# A minibinder against an Anaerococcus helix-turn-helix protein

The surface this binder covers is largely helical, a stretch of aromatic and aliphatic side chains bordered by charged ones. It belongs to a DNA-binding helix-turn-helix protein from Anaerococcus.

Target sequence: MKDRIKKIRKTLGLSGEKFGENIGLKRSSISQLETGTNNPTDQVIKSICLAYNVNENWLRTGNGEMFIETKDSFLDSISKQFNLEELDVKILESYIDLPPEKRQVIKDYLKSLNK

Starting binder, 66 residues in three helices: SKEKIDALIDLLTYIDFSLALIDAKARGAPKSEIRRAKNKVEEVLKTKGPSIQLAAKPGIARIIYQ

In silico complex, binder last:
């Protein structure tokens, strides 16, 4: 568990101070969790998962993926992966918020432009 | 152009399959449904990865207004 806590912080690019700030812990407390000097309580585990969208089962057991993926986190990932401009991000955000039926209507329209 | 519109369709298809996977996980769907949704995402990236990158490169807005 200590190695996975450190992996969360490093993946997010956060200092121990910043990581602890969002879950109400001091930098020294984060260091103690990451070294295994202290074991996190259930409350601390849940606080980490809530603050950083971490998969609790993964944090506890290593099974599954580190982060819970949401529509917002997915959009952010695509934006970075493809270096999308702000307008492109706004267009995709609007598309993602549509129900599946309306998204299909948009794709069908685009397909019709190629006929 | 037709190539750019096809690339945009492929990008949106990737997004649709990814959203279906995210939704299935959030609902606690059966493992078989989640695996099928994941396989669809992986297959579109494998077969259409270059096309998806092409759609992103010139900007989505420019593709729509051509």
């Amino acid at each position: 568990m200590k190695d996975r806590i450190k992996k969360i912080r490093k993946t997010l690019g956060l200092s121990g101070e910043k990581f602890g700030e969002n879950i109400g812990l001091k930098r020294s407390s984060i260091s103690q969790l990451e070294t295994g000097t202290n074991n996190p309580t259930d409350q601390v585990i849940k606080s980490i998962c809530l603050a950083y969208n971490v998969n609790e089962n993964w944090l506890r057991t290593g099974n599954g993926e580190m982060f819970i993926e949401t529509k917002d986190s997915f959009l952010d990932s695509i934006s970075k992966q493809f270096n999308l401009e702000e307008l492109d991000v706004k267009i995709l955000e609007s598309y993602i918020d549509l129900p599946p039926e309306k998204r299909q209507v948009i794709k069908d329209y685009l397909k019709s432009l190629n006929k | 152009s037709k190539e750019k519109i096809d690339a945009l369709i492929d990008l949106l298809t990737y997004i649709d399959f990814s959203l279906a996977l995210i939704d299935a996980k959030a609902r606690g769907a059966p493992k078989s449904e989640i695996r099928r949704a994941k396989n669809k995402v992986e297959e579109v990236l494998k077969t259409k990865g270059p096309s998806i990158q092409l759609a992103a490169k010139p900007g989505i807005a420019r593709i729509i207004y051509q």

Every structure and every effect on binding described here comes from computation, not experiment. Each round applies several swaps to the reference, the best design so far, and they carry forward only where stated.

## Helix 1 and the hydrophobic core

What happens with Ile15Phe, Ile22Val and Arg62His? Binder Ile15 lies against target Phe74, Leu92, Tyr95 and Ile96, Ile22 meets target Glu69, Thr70 and Phe74, and Arg62 grazes target Glu85. The modelled interface deteriorates. Phe15 reaches target Ile78 but leaves Tyr95 and Ile96, Val22 loses Phe74, and His62 makes no lasting contact. The ring may fit this hollow less well than isoleucine.

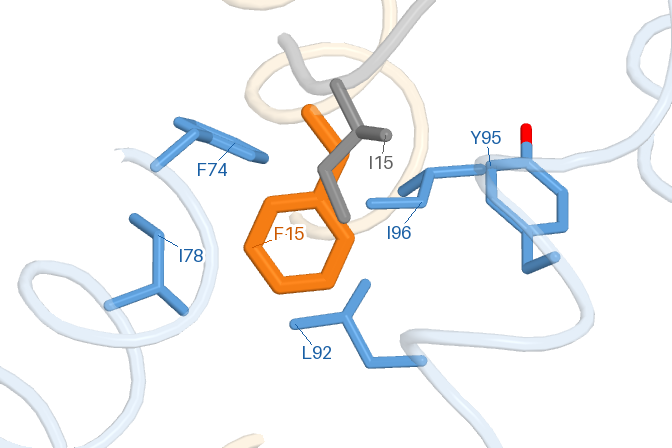
Ile15Phe is shown with the old side chain gray, the new one orange, and target Phe74, Ile78, Leu92, Tyr95 and Ile96 blue. Only one of the repeated predictions is pictured each time, with dashes for its possible hydrogen bonds; a bond that most other predictions lack is treated as absent in the text.

How do Ile5Leu, Leu12Ser and Ala61Arg fare? Binder Ile5 touches target Leu110, Leu113 and Asn114, Leu12 rests on target Tyr95 and Lys107, and Ala61's backbone hydrogen-bonds to target Asp88. The modelled interface deteriorates sharply, and the binder cannot be placed reliably. Losing leucine's nonpolar bulk at position 12 is one possible cause.

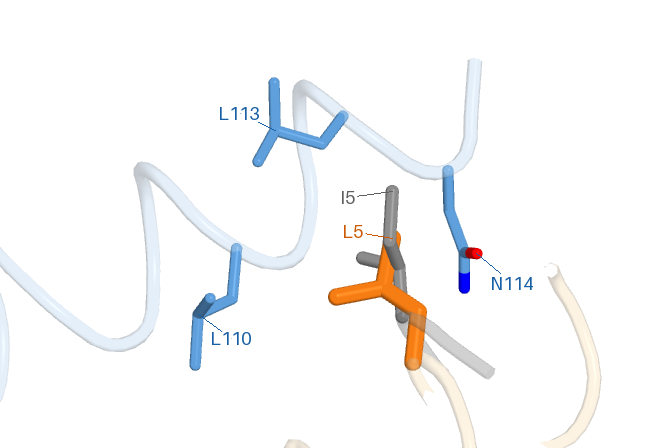
Ile5Leu appears beside target Leu110, Leu113 and Asn114.

What about Leu8Gln, Leu12Lys and Asp16Glu? The binder's leucines cover target Leu110, Tyr95 and Lys107, while Asp16 hydrogen-bonds to Tyr95 and forms salt bridges with target Arg103 and Lys107. A large deterioration of the modelled interface follows, with no dependable pose. Burying polar groups in place of leucines is probably costly.

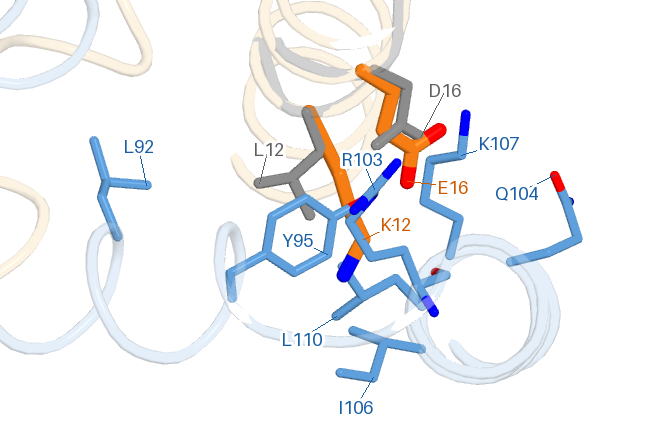
Leu12Lys and Asp16Glu are laid onto the reference pose near target Tyr95, Arg103 and Lys107.

## Helix 3 and the surface around target Phe74

What comes of Asp6Glu, Leu45Met, Ile60Val and Tyr65Phe? Binder Asp6 hydrogen-bonds to target Asn114, Ile60 contacts target Asp88, Ile91 and Leu92, and the other two lack steady partners. The modelled interface improves, and all four swaps enter the reference. Val60 keeps the backbone hydrogen bond to Asp88, Glu6 only brushes Asn114, and Met45 skims target Gln81 and Phe82. These contacts do not explain the gain.

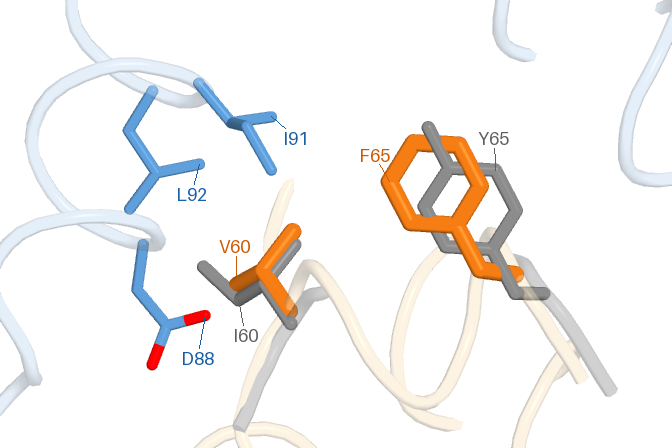
Ile60Val and Tyr65Phe are drawn with target Asp88, Ile91 and Leu92.

Where do Glu6Lys, Ile15Val and Gly59Pro lead? Binder Ile15 fills its hollow, here including target Ile78, while Glu6 and Gly59 graze target Asn114 and Asp88. The modelled interface deteriorates. Lys6 and Pro59 stay marginal, and Val15 loses target Ile78 and Leu92, suggesting that a side chain one carbon shorter underfills the space.

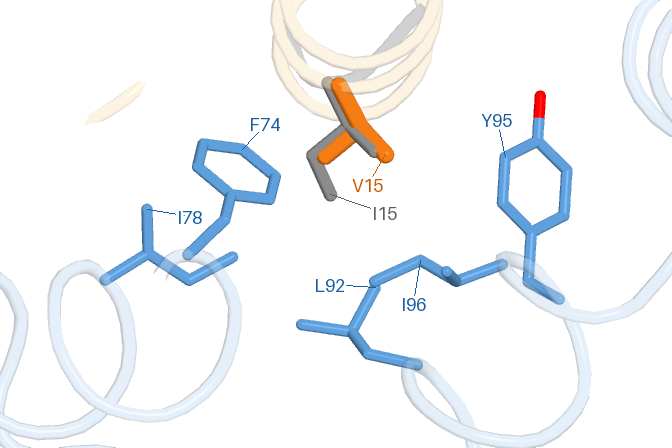
Ile15Val sits among target Phe74, Ile78, Leu92, Tyr95 and Ile96.

What if Ile15Val comes with Ser18Asn, Ile52Glu and Ala61Asp? Binder Ile15 and Ser18 share target Phe74, Ile52 leans on target Phe82, and Ala61 meets target Leu87 and Asp88. Here the modelled interface deteriorates greatly, and the pose shifts. Asn18 keeps Phe74, but Val15 again falls short, Glu52 leaves Phe82, and Asp61 moves to target Leu84. Carboxylates probably suit neither nonpolar Phe82 nor acidic Asp88.

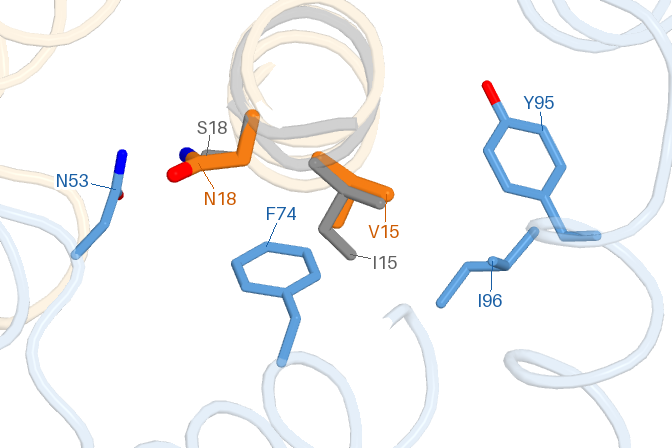
Ile15Val and Ser18Asn appear near target Asn53, Phe74, Tyr95 and Ile96, with the old binder laid onto the new pose.

What do Leu19Val, Lys25Arg and Pro58His do? Binder Leu19 touches target Phe74, Ile96 and Arg103, Lys25 pairs with target Glu69, and Pro58 has no regular partner. They improve the modelled interface and are carried forward. Val19 trades Arg103 for target Lys71, Arg25 lies on target Phe67, and His58 stays free. Binder Tyr14 gains a hydrogen bond to the backbone of target Leu50, and binder Leu21 reaches target Asn53, so the benefit may be indirect.

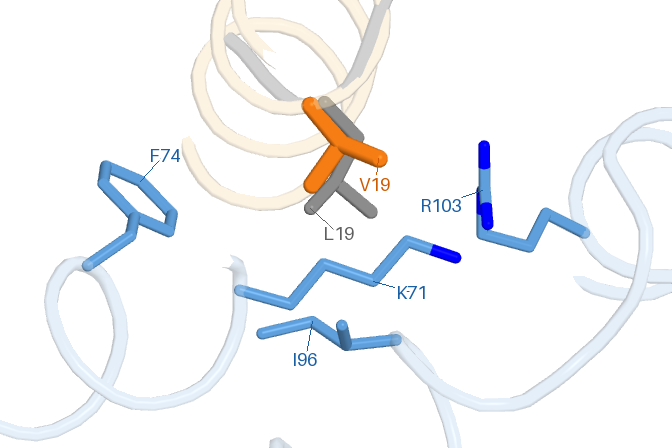
Leu19Val is shown with target Lys71, Phe74, Ile96 and Arg103, the old binder overlaid on the new pose.

## Along the target's C-terminal helix

How does the binder respond to Ile5Thr, Leu8Gln and Leu12Arg? The old side chains form a nonpolar stripe across target Tyr95, Lys107, Leu110, Leu113 and Asn114. The modelled interface deteriorates severely, leaving no trustworthy placement. The stripe probably needs to stay hydrophobic.

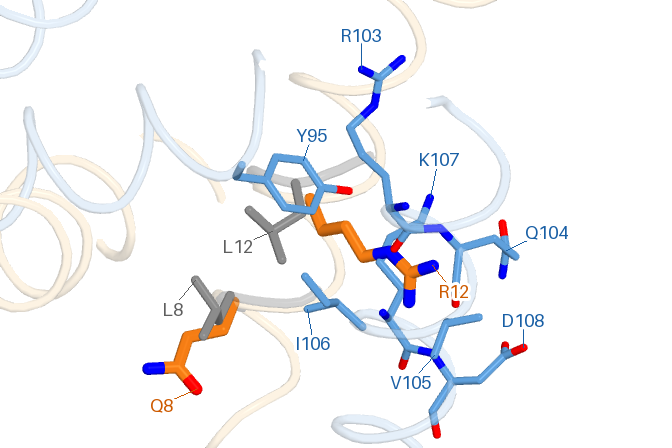
Leu8Gln and Leu12Arg are laid onto the reference pose near target Tyr95, Arg103 and Lys107.

What follows from Ile9Val, Ala56Val and Val60Gln? Binder Ile9 contacts target Leu110 and Lys111, Ala56 touches target Phe82, and Val60 now meets target Asp88, Ile91 and Leu92. The modelled interface deteriorates steeply. Val9 keeps its partners and Val56 adds target Leu84, but Gln60 disengages, and the backbone hydrogen bonds to Asp88 vanish. Loosening the start of helix 3 is a likely cause.

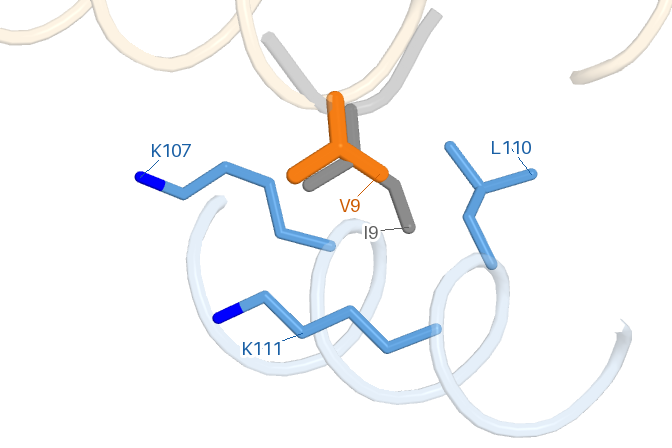
Ile9Val is drawn beside target Lys107, Leu110 and Lys111.

And Leu12Ile, Tyr14Lys, Asp16Ala and Lys38Arg? Binder Leu12 and Asp16 share target Tyr95 and Lys107, Tyr14 meets target Leu50 and Phe74, and Lys38 touches the target's own Leu12. The deterioration of the modelled interface is large, and the pose becomes uncertain. Removing an aromatic ring and Asp16's salt bridges while reshaping position 12 may undermine helix 1's grip.

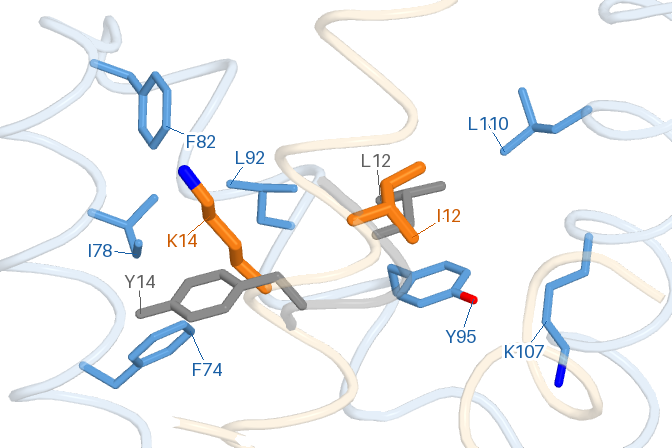
Leu12Ile and Tyr14Lys appear with target Phe74, Ile78, Tyr95 and Lys107.

What is the effect of Leu12Trp and Gly59Tyr? Binder Leu12 rests on target Tyr95 and Lys107, and Gly59 skims target Asp88. The modelled interface deteriorates sharply. Trp12 adds target Leu110, but binder Ile5 loses it, binder Lys2 loses its hydrogen bonds to target Asn114, and Tyr59 finds no stable partner. The bulky indole may pry away the start of helix 1.

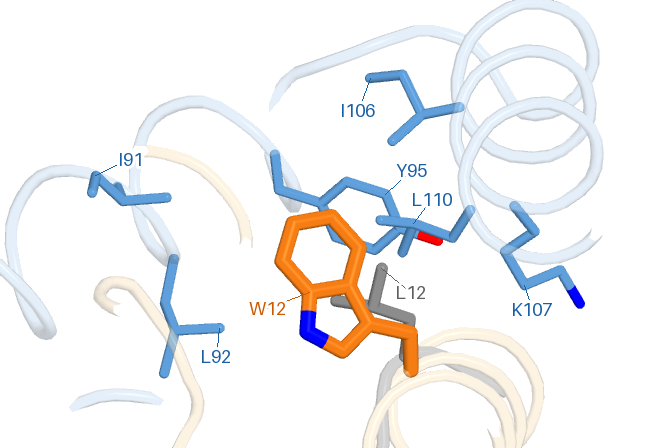
Leu12Trp is shown among target Leu92, Tyr95, Lys107 and Leu110.

## Polar contacts and the rim

How do Asp16Glu, Lys38Arg and Ile52Val compare with the reference? Binder Asp16 engages target Tyr95, Arg103 and Lys107, while Lys38 and Ile52 touch target Leu12 and Phe82. The modelled interface holds about level. Glu16 preserves the hydrogen bond and salt bridges, Arg38 hydrogen-bonds to target Leu12's backbone, and Val52 leaves Phe82. Glutamate seems tolerated, which points to the leucine swaps in its earlier round.

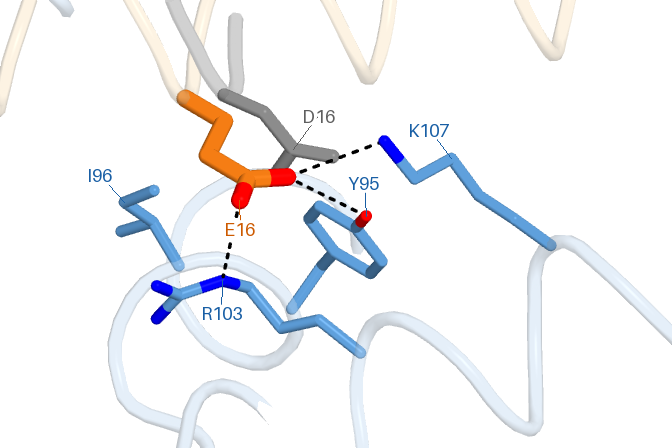
Asp16Glu is drawn with target Tyr95, Ile96, Arg103 and Lys107.

What happens with Lys2Leu and Ile9Tyr? Binder Lys2 hydrogen-bonds with target Asn114, and Ile9 lies against target Leu110 and Lys111. The modelled interface is essentially unchanged. Leu2 touches Asn114 without hydrogen bonds, and Tyr9 trades Leu110 for target Lys107. Both positions appear permissive, unless opposing effects cancel.

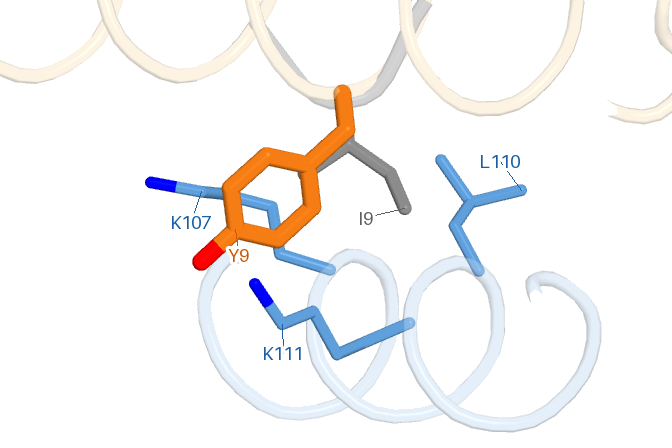
Ile9Tyr appears beside target Lys107, Leu110 and Lys111.

What do Glu6Lys, Gly59Ala and Ala61Leu bring? Binder Glu6 and Gly59 brush target Asn114 and Asp88, while Ala61 touches target Leu87 and hydrogen-bonds to Asp88. Together they make the modelled interface deteriorate, despite a new salt bridge from binder Arg62 to target Glu85. Lys6 and Ala59 remain peripheral, and Leu61 loses the backbone hydrogen bond, perhaps because a larger side chain prevents close approach.

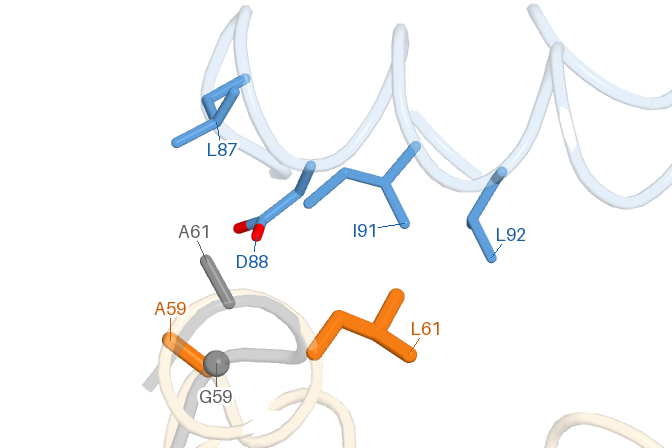
Ala61Leu and Gly59Ala are shown with target Leu87, Asp88, Ile91 and Leu92.

Where do Lys40Ala and Glu42Phe lead? On binder helix 2, Lys40 has no steady partner and Glu42 lies against target Tyr52. The modelled interface improves, and both swaps join the reference. Ala40 stays free, while Phe42 keeps Tyr52 and adds target Leu12, Leu14 and Asn22. A ring plausibly suits this largely nonpolar patch better than a carboxylate, though neither swap is tested alone.

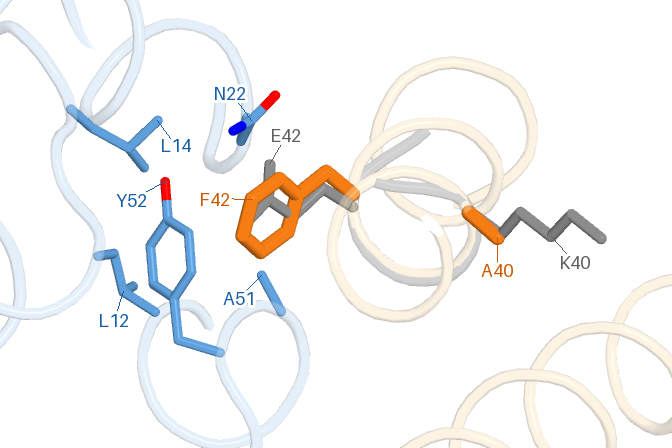
Glu42Phe and Lys40Ala appear with target Leu12, Leu14, Asn22, Ala51 and Tyr52.

How do Lys2Arg and Asp16Ile fare? Binder Lys2's backbone hydrogen-bonds to target Asn114, and Asp16 links target Tyr95, Arg103 and Lys107. The modelled interface deteriorates. Arg2 merely touches Asn114, Ile16 makes only nonpolar contact with target Tyr95, Ile96 and Arg103, and binder Leu12 and Thr13 lose Lys107. Packing probably cannot replace a negative charge between these basic residues.

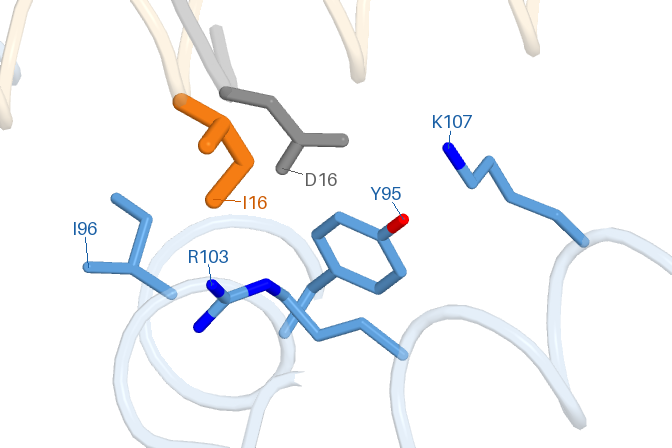
Asp16Ile is shown beside target Tyr95, Ile96, Arg103 and Lys107.

## The whole interface

The best design carries Asp6Glu, Leu19Val, Lys25Arg, Lys40Ala, Glu42Phe, Leu45Met, Pro58His, Ile60Val and Tyr65Phe. Its modelled interface improves greatly on the start and is predicted with confidence.

Final sequence: SKEKIEALIDLLTYIDFSVALIDARARGAPKSEIRRAKNAVFEVMKTKGPSIQLAAKHGVARIIFQ

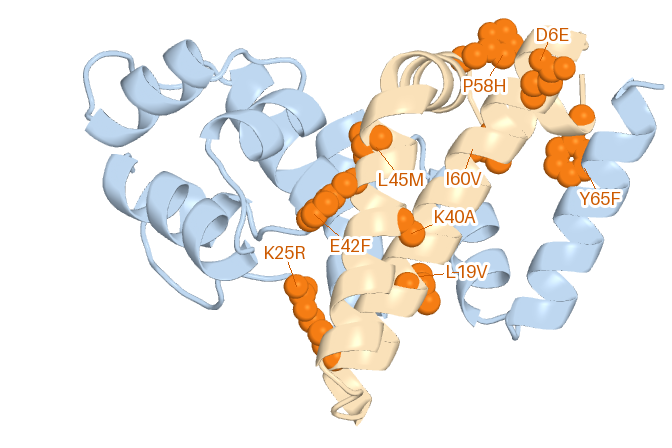
The whole complex shows the target pale blue, the binder pale orange, and side chains that differ from the start as orange spheres.

Because swaps always come in groups, the preferences of individual positions remain inferences. The predictions favor an aliphatic stripe at binder positions 5, 8, 12 and 15, running from target Leu113 past Tyr95 to Phe74, especially leucine at 12 and isoleucine at 15. They also favor an acid at 16 facing target Arg103 and Lys107, phenylalanine at 42 beside target Tyr52, and compact Val60 and Ala61, whose backbones reach target Asp88. Binder positions 2 and 9 look more forgiving.

The predictions argue against polar residues in the stripe, large rings at binder positions 12 or 15, valine at 15, an uncharged residue at 16, glutamine at 60, and larger side chains at 59 or 61.